Client: What is the target, and where does the binder sit on it?

Consultant: It is a Verrucomicrobiales protein with a START domain of the coenzyme Q-binding COQ10 type. The site consists mostly of strands and their adjoining loops, and a 64-residue minibinder is modelled across it.

Client: Here is the target sequence: MKVHSLSQEQKIPVPIDQAWEFFSSPRNLEAMTPPKMGFRIVSLPSEILYEGEIIEYSVKVLPGVWIPWVSEIKALRMGESFVDDQISGPFKFWHHRHSFEETTGGTVVKDLIHYSVGFSFFGEIARVLVVKNQLAKMFEHRRLVLNEKFGKLT

And here is the starting binder: LPPKFRAFVLHLFQYQIKSNQKNRGKLDQATRRIDNGYDGEFDVEVDDDEAAVAAAAFRKYFLN

Backbone model:
């Protein structure tokens, strides 16, 4: 299977502790998802992340079709980084690293996603036509929400 | 959405969930590679019949 990567960065004008507090909350991540995309928390054991925490979501893969998405929190470094690793869900592989770095005037918010849709030729068609575009729309929406909430770092 | 397309998609997800359980060790190996700092694209060999399953499902739901 081919594993694709997507990286995204955005600078926000807040201290790293404030960025960490905001982004380490799955409820805030849910709130930043475009409303039409269909992404809902079903089970959140703890409001404060811990290594090995299992978080359950329901995601809309087609109109009227919702699939469970089970995630495990891995590689947790409190105040610095964490990973959302798909245990079961719509992808064949999903590994999303969230990390935060101090910079002059604020924080660099980093996302590194490795993913595979599966199903060889059919999955690649779906990736190019749908999945890649959906991920781009998600990060564009997040960028606008963060700009509105925290301001821009020029 | 057409009922045949919905059934086709659900069939593929059901197979993928089972296939990922069988390949958990190889998927975890991919995770460890990324955790060691690899940020590019790469290939992972998995033991499944995804291409054959997708083709068979397409014939079943669209080419009677």
């Amino acid at each position: 299977m081919k594993v694709h990567s997507l990286s995204q960065e955005q600078k926000i004008p807040v201290p790293i502790d404030q960025a960490w507090e905001f982004f380490s909350s799955p409820r805030n991540l849910e709130a930043m998802t475009p409303p039409k995309m269909g992404f809902r928390i079903v089970s959140l054991p703890s409001e404060i992340l811990y290594e090995g925490e299992i978080i359950e979501y329901s995601v809309k893969v087609l109109p009227g079709v919702w699939i469970p998405w089970v995630s495990e929190i891995k590689a947790l470094r409190m105040g610095e980084s964490f990973v959302d690793d798909q245990i079961s869900g719509p992808f064949k592989f999903w590994h999303h690293r969230h990390s935060f770095e101090e910079t002059t005037g604020g924080t660099v918010v980093k996302d590194l996603i490795h993913y595979s849709v599966g199903f060889s030729f059919f999955g690649e068609i779906a990736r190019v036509l749908v999945v890649k575009n959906q991920l781009a729309k998600m990060f564009e929406h997040r960028r606008l929400v963060l700009n509105e909430k925290f301001g821009k770092l020029t | 959405l057409p009922p045949k397309f919905r059934a086709f998609v659900l069939h593929l997800f059901q197979y993928q969930i089972k296939s990922n359980q069988k390949n958990r060790g190889k998927l975890d190996q991919a995770t460890r590679r990324i955790d060691n700092g690899y940020d590019g694209e790469f290939d992972v060999e998995v033991d499944d019949d995804e291409a054959a399953v997708a083709a068979a499902a397409f014939r079943k739901y669209f080419l009677n």

Consultant: Every structure and binding change we discuss is computed rather than measured. Each variant is compared with the parent sequence, meaning the best design so far, and only an improvement is carried forward.

Client: What happens to binding if we go with L1M?

Consultant: It is predicted to improve, so this becomes the parent sequence. The binder's Leu1, in its opening loop, rests against the target's Leu62 and Pro63. Methionine keeps only Leu62, while the binder's distant Asp39 gains a backbone hydrogen bond to the target's His114. These contacts don't clearly explain the gain.

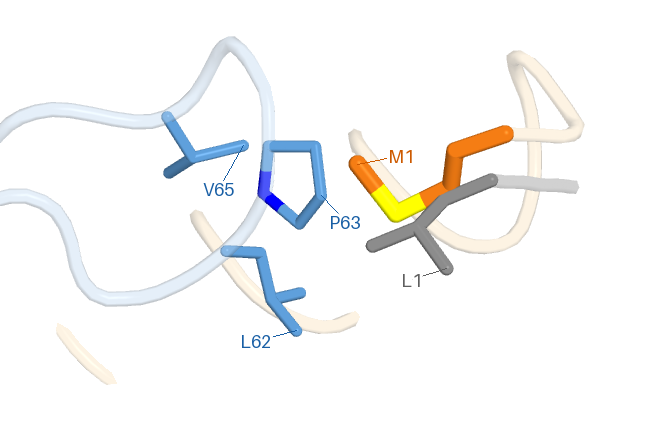
L1M beside the target's Leu62, Pro63 and Val65, with the old side chain gray, the new one orange and target residues blue. In every panel, a dashed line is a polar contact in that particular model; the text goes by what most predictions agree on, which may be fewer bonds.

Client: Does D39H sacrifice binding strength?

Consultant: No, predicted strength is preserved, and the parent sequence stands. In this binder loop, histidine still touches the target's Leu112 and bonds through its backbone to His114. The backbone bond to the target's Ser5 disappears, apparently at little cost.

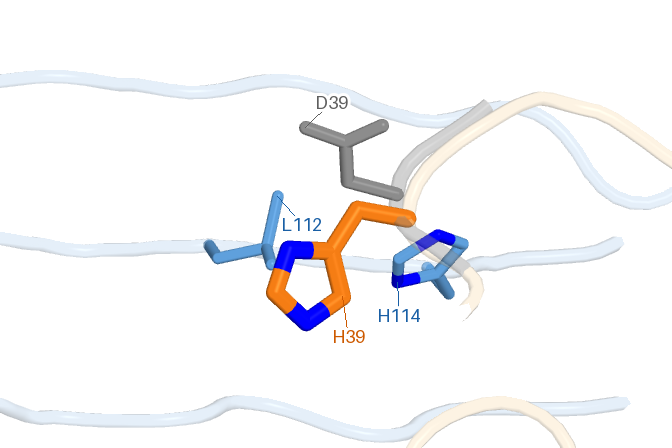
D39H beside the target's Leu112 and His114.

Client: What is the expected binding outcome of R6F?

Consultant: Probably greatly diminished binding. Arg6, early in the binder's first helix, lies against the target's Val65 and hydrogen-bonds to the backbone of Gly64. Phenylalanine cannot supply that bond, which may matter, but the variant has no reliable placement in which to check.

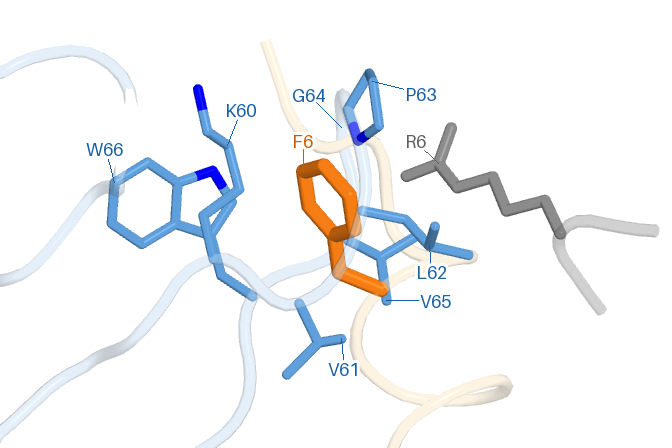
R6F laid onto the parent's pose, near the target's Gly64, Val65 and Trp66.

Client: Is binding to the target enhanced by the F13G variant?

Consultant: No, it is predicted to be sharply diminished. The binder's Phe13 nestles against the target's Val61, Ile67 and Pro90. Glycine removes the ring covering this hydrophobic patch and tends to loosen helices. Either could explain why no convincing complex emerges.

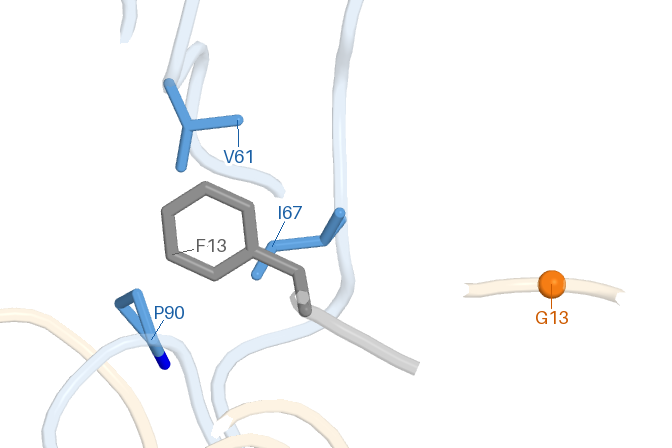
F13G laid onto the parent's pose, near the target's Val61, Ile67 and Pro90.

Client: Could you help me understand how L27Q affects recognition of the target?

Consultant: Predicted recognition suffers badly. Leu27, farther along the binder's first helix, contacts the target's Met1 and Phe93. A polar amide is probably a poor partner for those greasy side chains, though where this variant sits is uncertain.

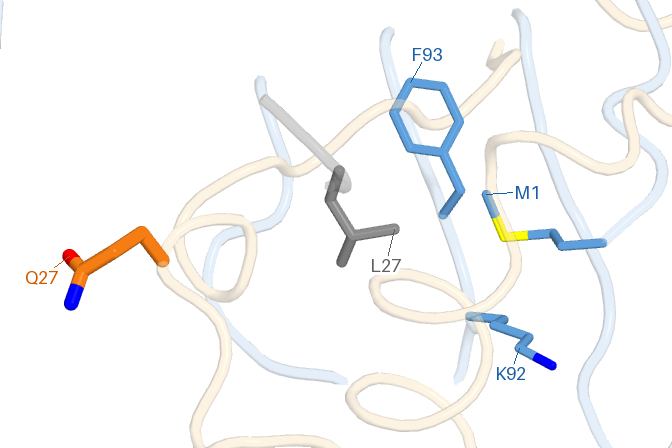
L27Q laid onto the parent's pose, near the target's Met1, Lys92 and Phe93.

Client: Would R6S with D48A be a step backward for this binder?

Consultant: Yes, modelled binding worsens greatly. Serine lacks the reach of the binder's Arg6 toward the target's Gly64 and Val65, and alanine cannot form the salt bridge from the binder's loop residue Asp48 to the target's Lys92. With both changed and no dependable pose, the blame can't be divided.

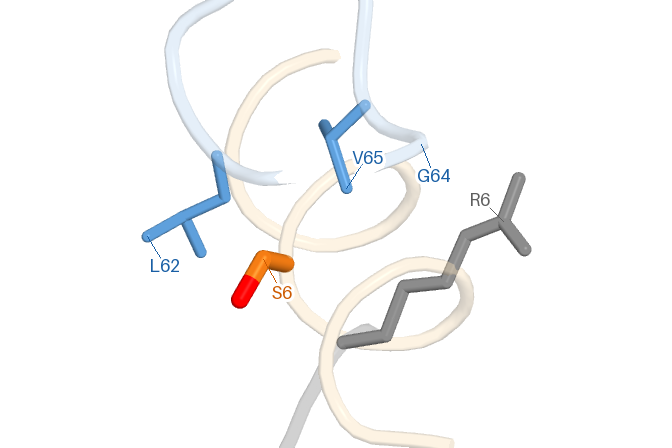
R6S laid onto the parent's pose, near the target's Leu62, Gly64 and Val65.

Client: What happens to binding with T31A?

Consultant: It is expected to improve, and T31A joins L1M in the parent sequence. Thr31 in the binder's first helix touches the target's His95, whereas alanine touches Phe93. Elsewhere, the binder's Glu41 shifts its hydrogen bond from the target's His4 to the Ser5 backbone. A small, helix-friendly residue may let the helix settle more comfortably against the strands.

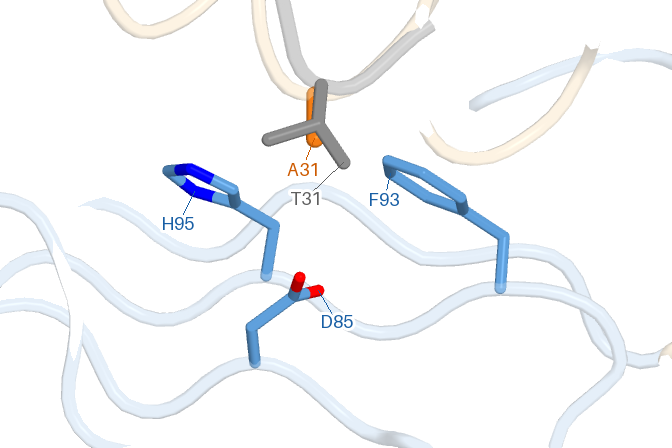
T31A beside the target's Asp85, Phe93 and His95.

Client: Does L27W sacrifice binding strength?

Consultant: Yes, computed strength falls, so the binder keeps Leu27. Tryptophan retains the target's Met1 and Phe93 and also reaches Val3 and Lys92. However, the binder's Asn20, Arg24 and Asp39 lose hydrogen bonds to the target's Phe91, Ile87 and His114, respectively. The large ring may gain its contacts by nudging the rest of the binder out of place.

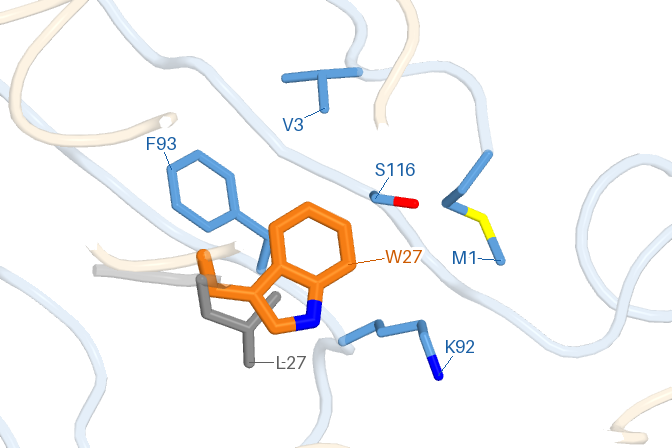
L27W beside the target's Met1, Val3, Lys92 and Phe93.

Client: What binding outcome should we expect from Q16G?

Consultant: Probably unchanged binding, by the prediction, so the parent sequence stays. Gln16, in the binder's first helix, hydrogen-bonds to the backbone of the target's Pro90 and leans on Lys92 and Phe119. Glycine makes no lasting contact, which suggests that even a well-connected residue can be dispensable.

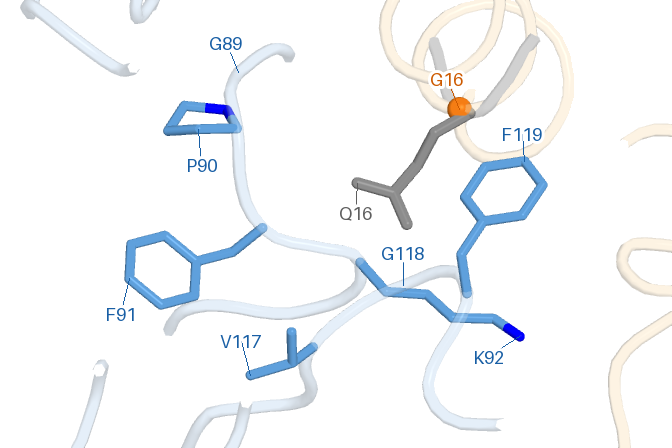
Q16G beside the target's Pro90, Lys92 and Phe119.

Client: Is binding enhanced by R24W together with V46P?

Consultant: No, predicted binding is diminished. Arg24 in the binder's first helix hydrogen-bonds to the backbone of the target's Ile87, while tryptophan finds no stable partner. The binder's loop position 46 only grazes the target as valine or proline, but nearby Asp48 loses its salt bridge to the target's Lys92. Either replacement could be responsible.

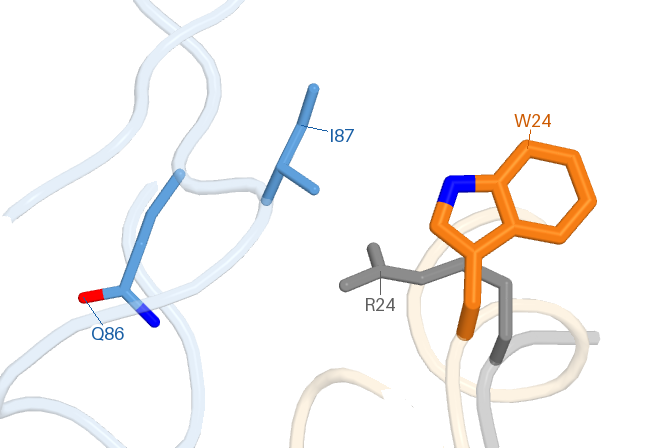
R24W beside the target's Gln86 and Ile87.

Client: I wonder how well the binder recognises the target with R6V and L27F.

Consultant: Recognition is predicted to suffer severely. In the parent sequence, Arg6 meets the target's Val65, and Leu27 meets its Met1 and Phe93; the variant cannot be placed with confidence. Both positions also fare poorly when replaced alone by other residues, so either may contribute.

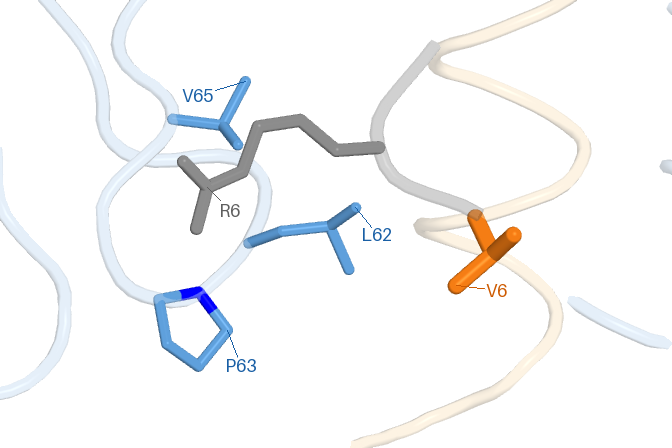
R6V laid onto the parent's pose, near the target's Leu62, Pro63 and Val65.

Client: Would Y15R be a step backward?

Consultant: No, the prediction is more like standing still, and the binder keeps Tyr15. That ring, on the first helix, lies against the target's Phe119, whereas arginine holds no consistent contact. This aromatic pairing seems to add little.

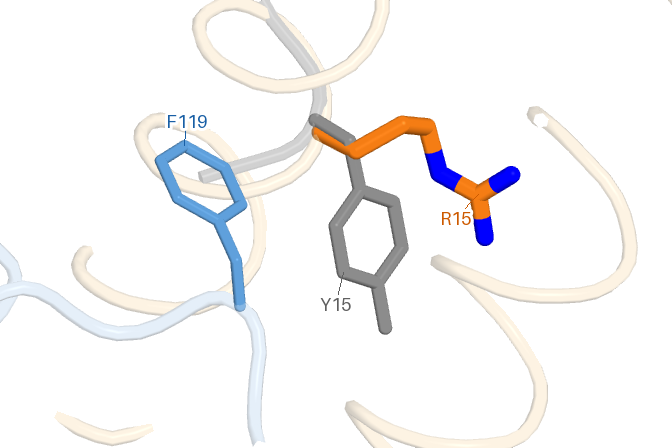
Y15R beside the target's Phe119.

Client: What happens if we go with I17H?

Consultant: Nothing really; modelled binding is roughly unchanged. Ile17 in the binder's first helix just brushes the target's Ser88 and Gly89. Histidine adds a hydrogen bond to Ser88, but that may merely replace a bond to water. The parent sequence stays as it is.

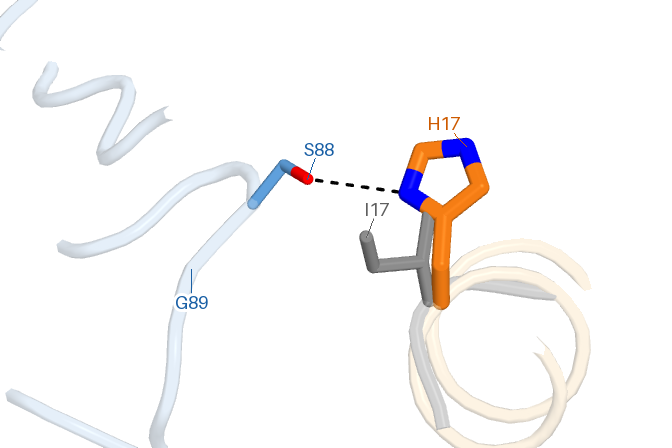
I17H beside the target's Ser88 and Gly89.

Client: Does A31V sacrifice binding strength?

Consultant: Yes, predicted strength drops, so the binder keeps Ala31. Valine retains alanine's contact with the target's Phe93 and adds His95, but the binder's Arg24 loses its bond to the target's Ile87 and ends up near the similarly charged Lys74. Both threonine and valine trail alanine here, suggesting that side chains branching close to the backbone fit poorly.

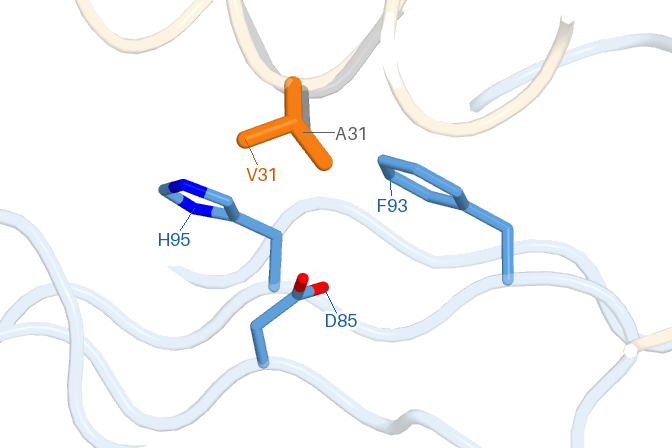
A31V beside the target's Asp85, Phe93 and His95.

Client: What is the expected outcome of Y15W?

Consultant: Binding is expected to stay about the same, leaving the parent sequence in place. Tryptophan touches the target's Phe119 as tyrosine does, while contacts shuffle around the binder's Gln16 and Ile17. With arginine also neutral, position 15 looks tolerant.

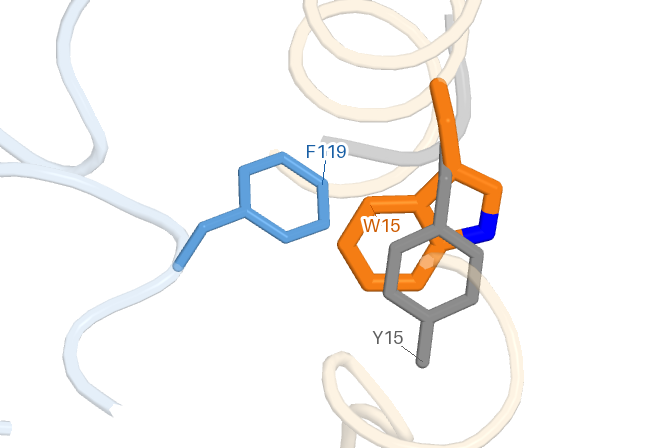
Y15W beside the target's Phe119.

Client: Is binding enhanced by V44W with A54V?

Consultant: Yes, predicted binding is enhanced, and both enter the parent sequence. On the binder's strand, Trp44 keeps valine's packing and backbone pairing with the target's Met1. In the binder's second helix, Ala54 touches the target's Phe122, and valine reaches Phe119 as well. The binder's Phe8 and Leu12 also come against Phe122. Fuller coverage of those rings may help, though neither replacement is tested alone.

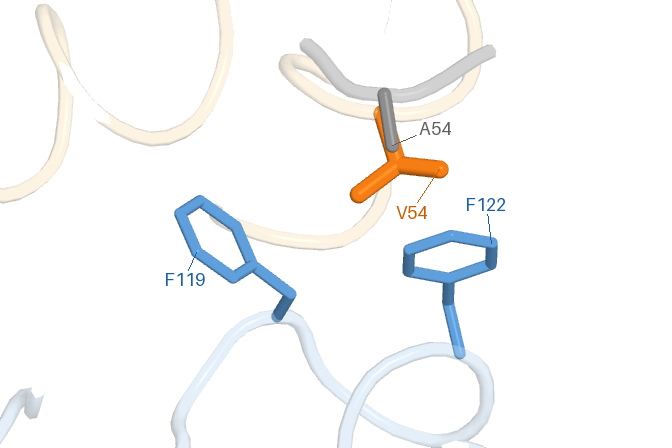
A54V beside the target's Phe119 and Phe122.

Client: Which design comes out best overall?

Consultant: The one carrying L1M, T31A, V44W and A54V. Its predicted binding is far better than the starting binder's, and its interface is modelled with confidence. Its sequence is: MPPKFRAFVLHLFQYQIKSNQKNRGKLDQAARRIDNGYDGEFDWEVDDDEAAVVAAAFRKYFLN

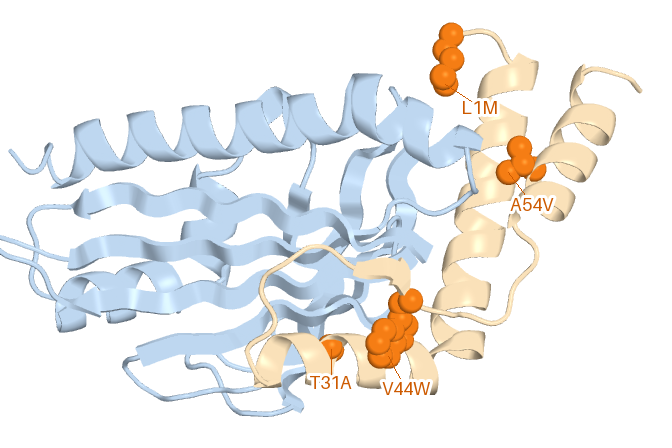
The whole final complex, with the target pale blue, the binder pale orange and the side chains that differ from the start as orange spheres.

Client: So what does this target want from a binder?

Consultant: The predictions favor a long helix with well-fitted hydrophobic side chains: Phe13 against the target's Val61, Ile67 and Pro90, Leu27 against its Met1 and Phe93, and a small Ala31 beside that same Phe93. They also favor the binder's Arg6 near the target's Gly64 and Val65, and an opening methionine by the target's Leu62.

Beyond that helix, the best model pairs a binder strand with the backbone of the target's Met1 and Val3, and covers the target's Phe119 and Phe122 with nonpolar residues; the binder's Trp44 and Val54 are favored as a pair. The bonds from the binder's Arg24 and Asp48 to the target's Ile87 and Lys92 look worth keeping, though no variant isolates them.

Binder positions 15, 16, 17 and 39 tolerate the replacements tried. The predictions argue against glycine at 13, phenylalanine at 6, a polar or oversized residue at 27, and threonine or valine at 31. Extra bulk that adds local contacts while disrupting hydrogen bonds elsewhere tends to bring no predicted gain.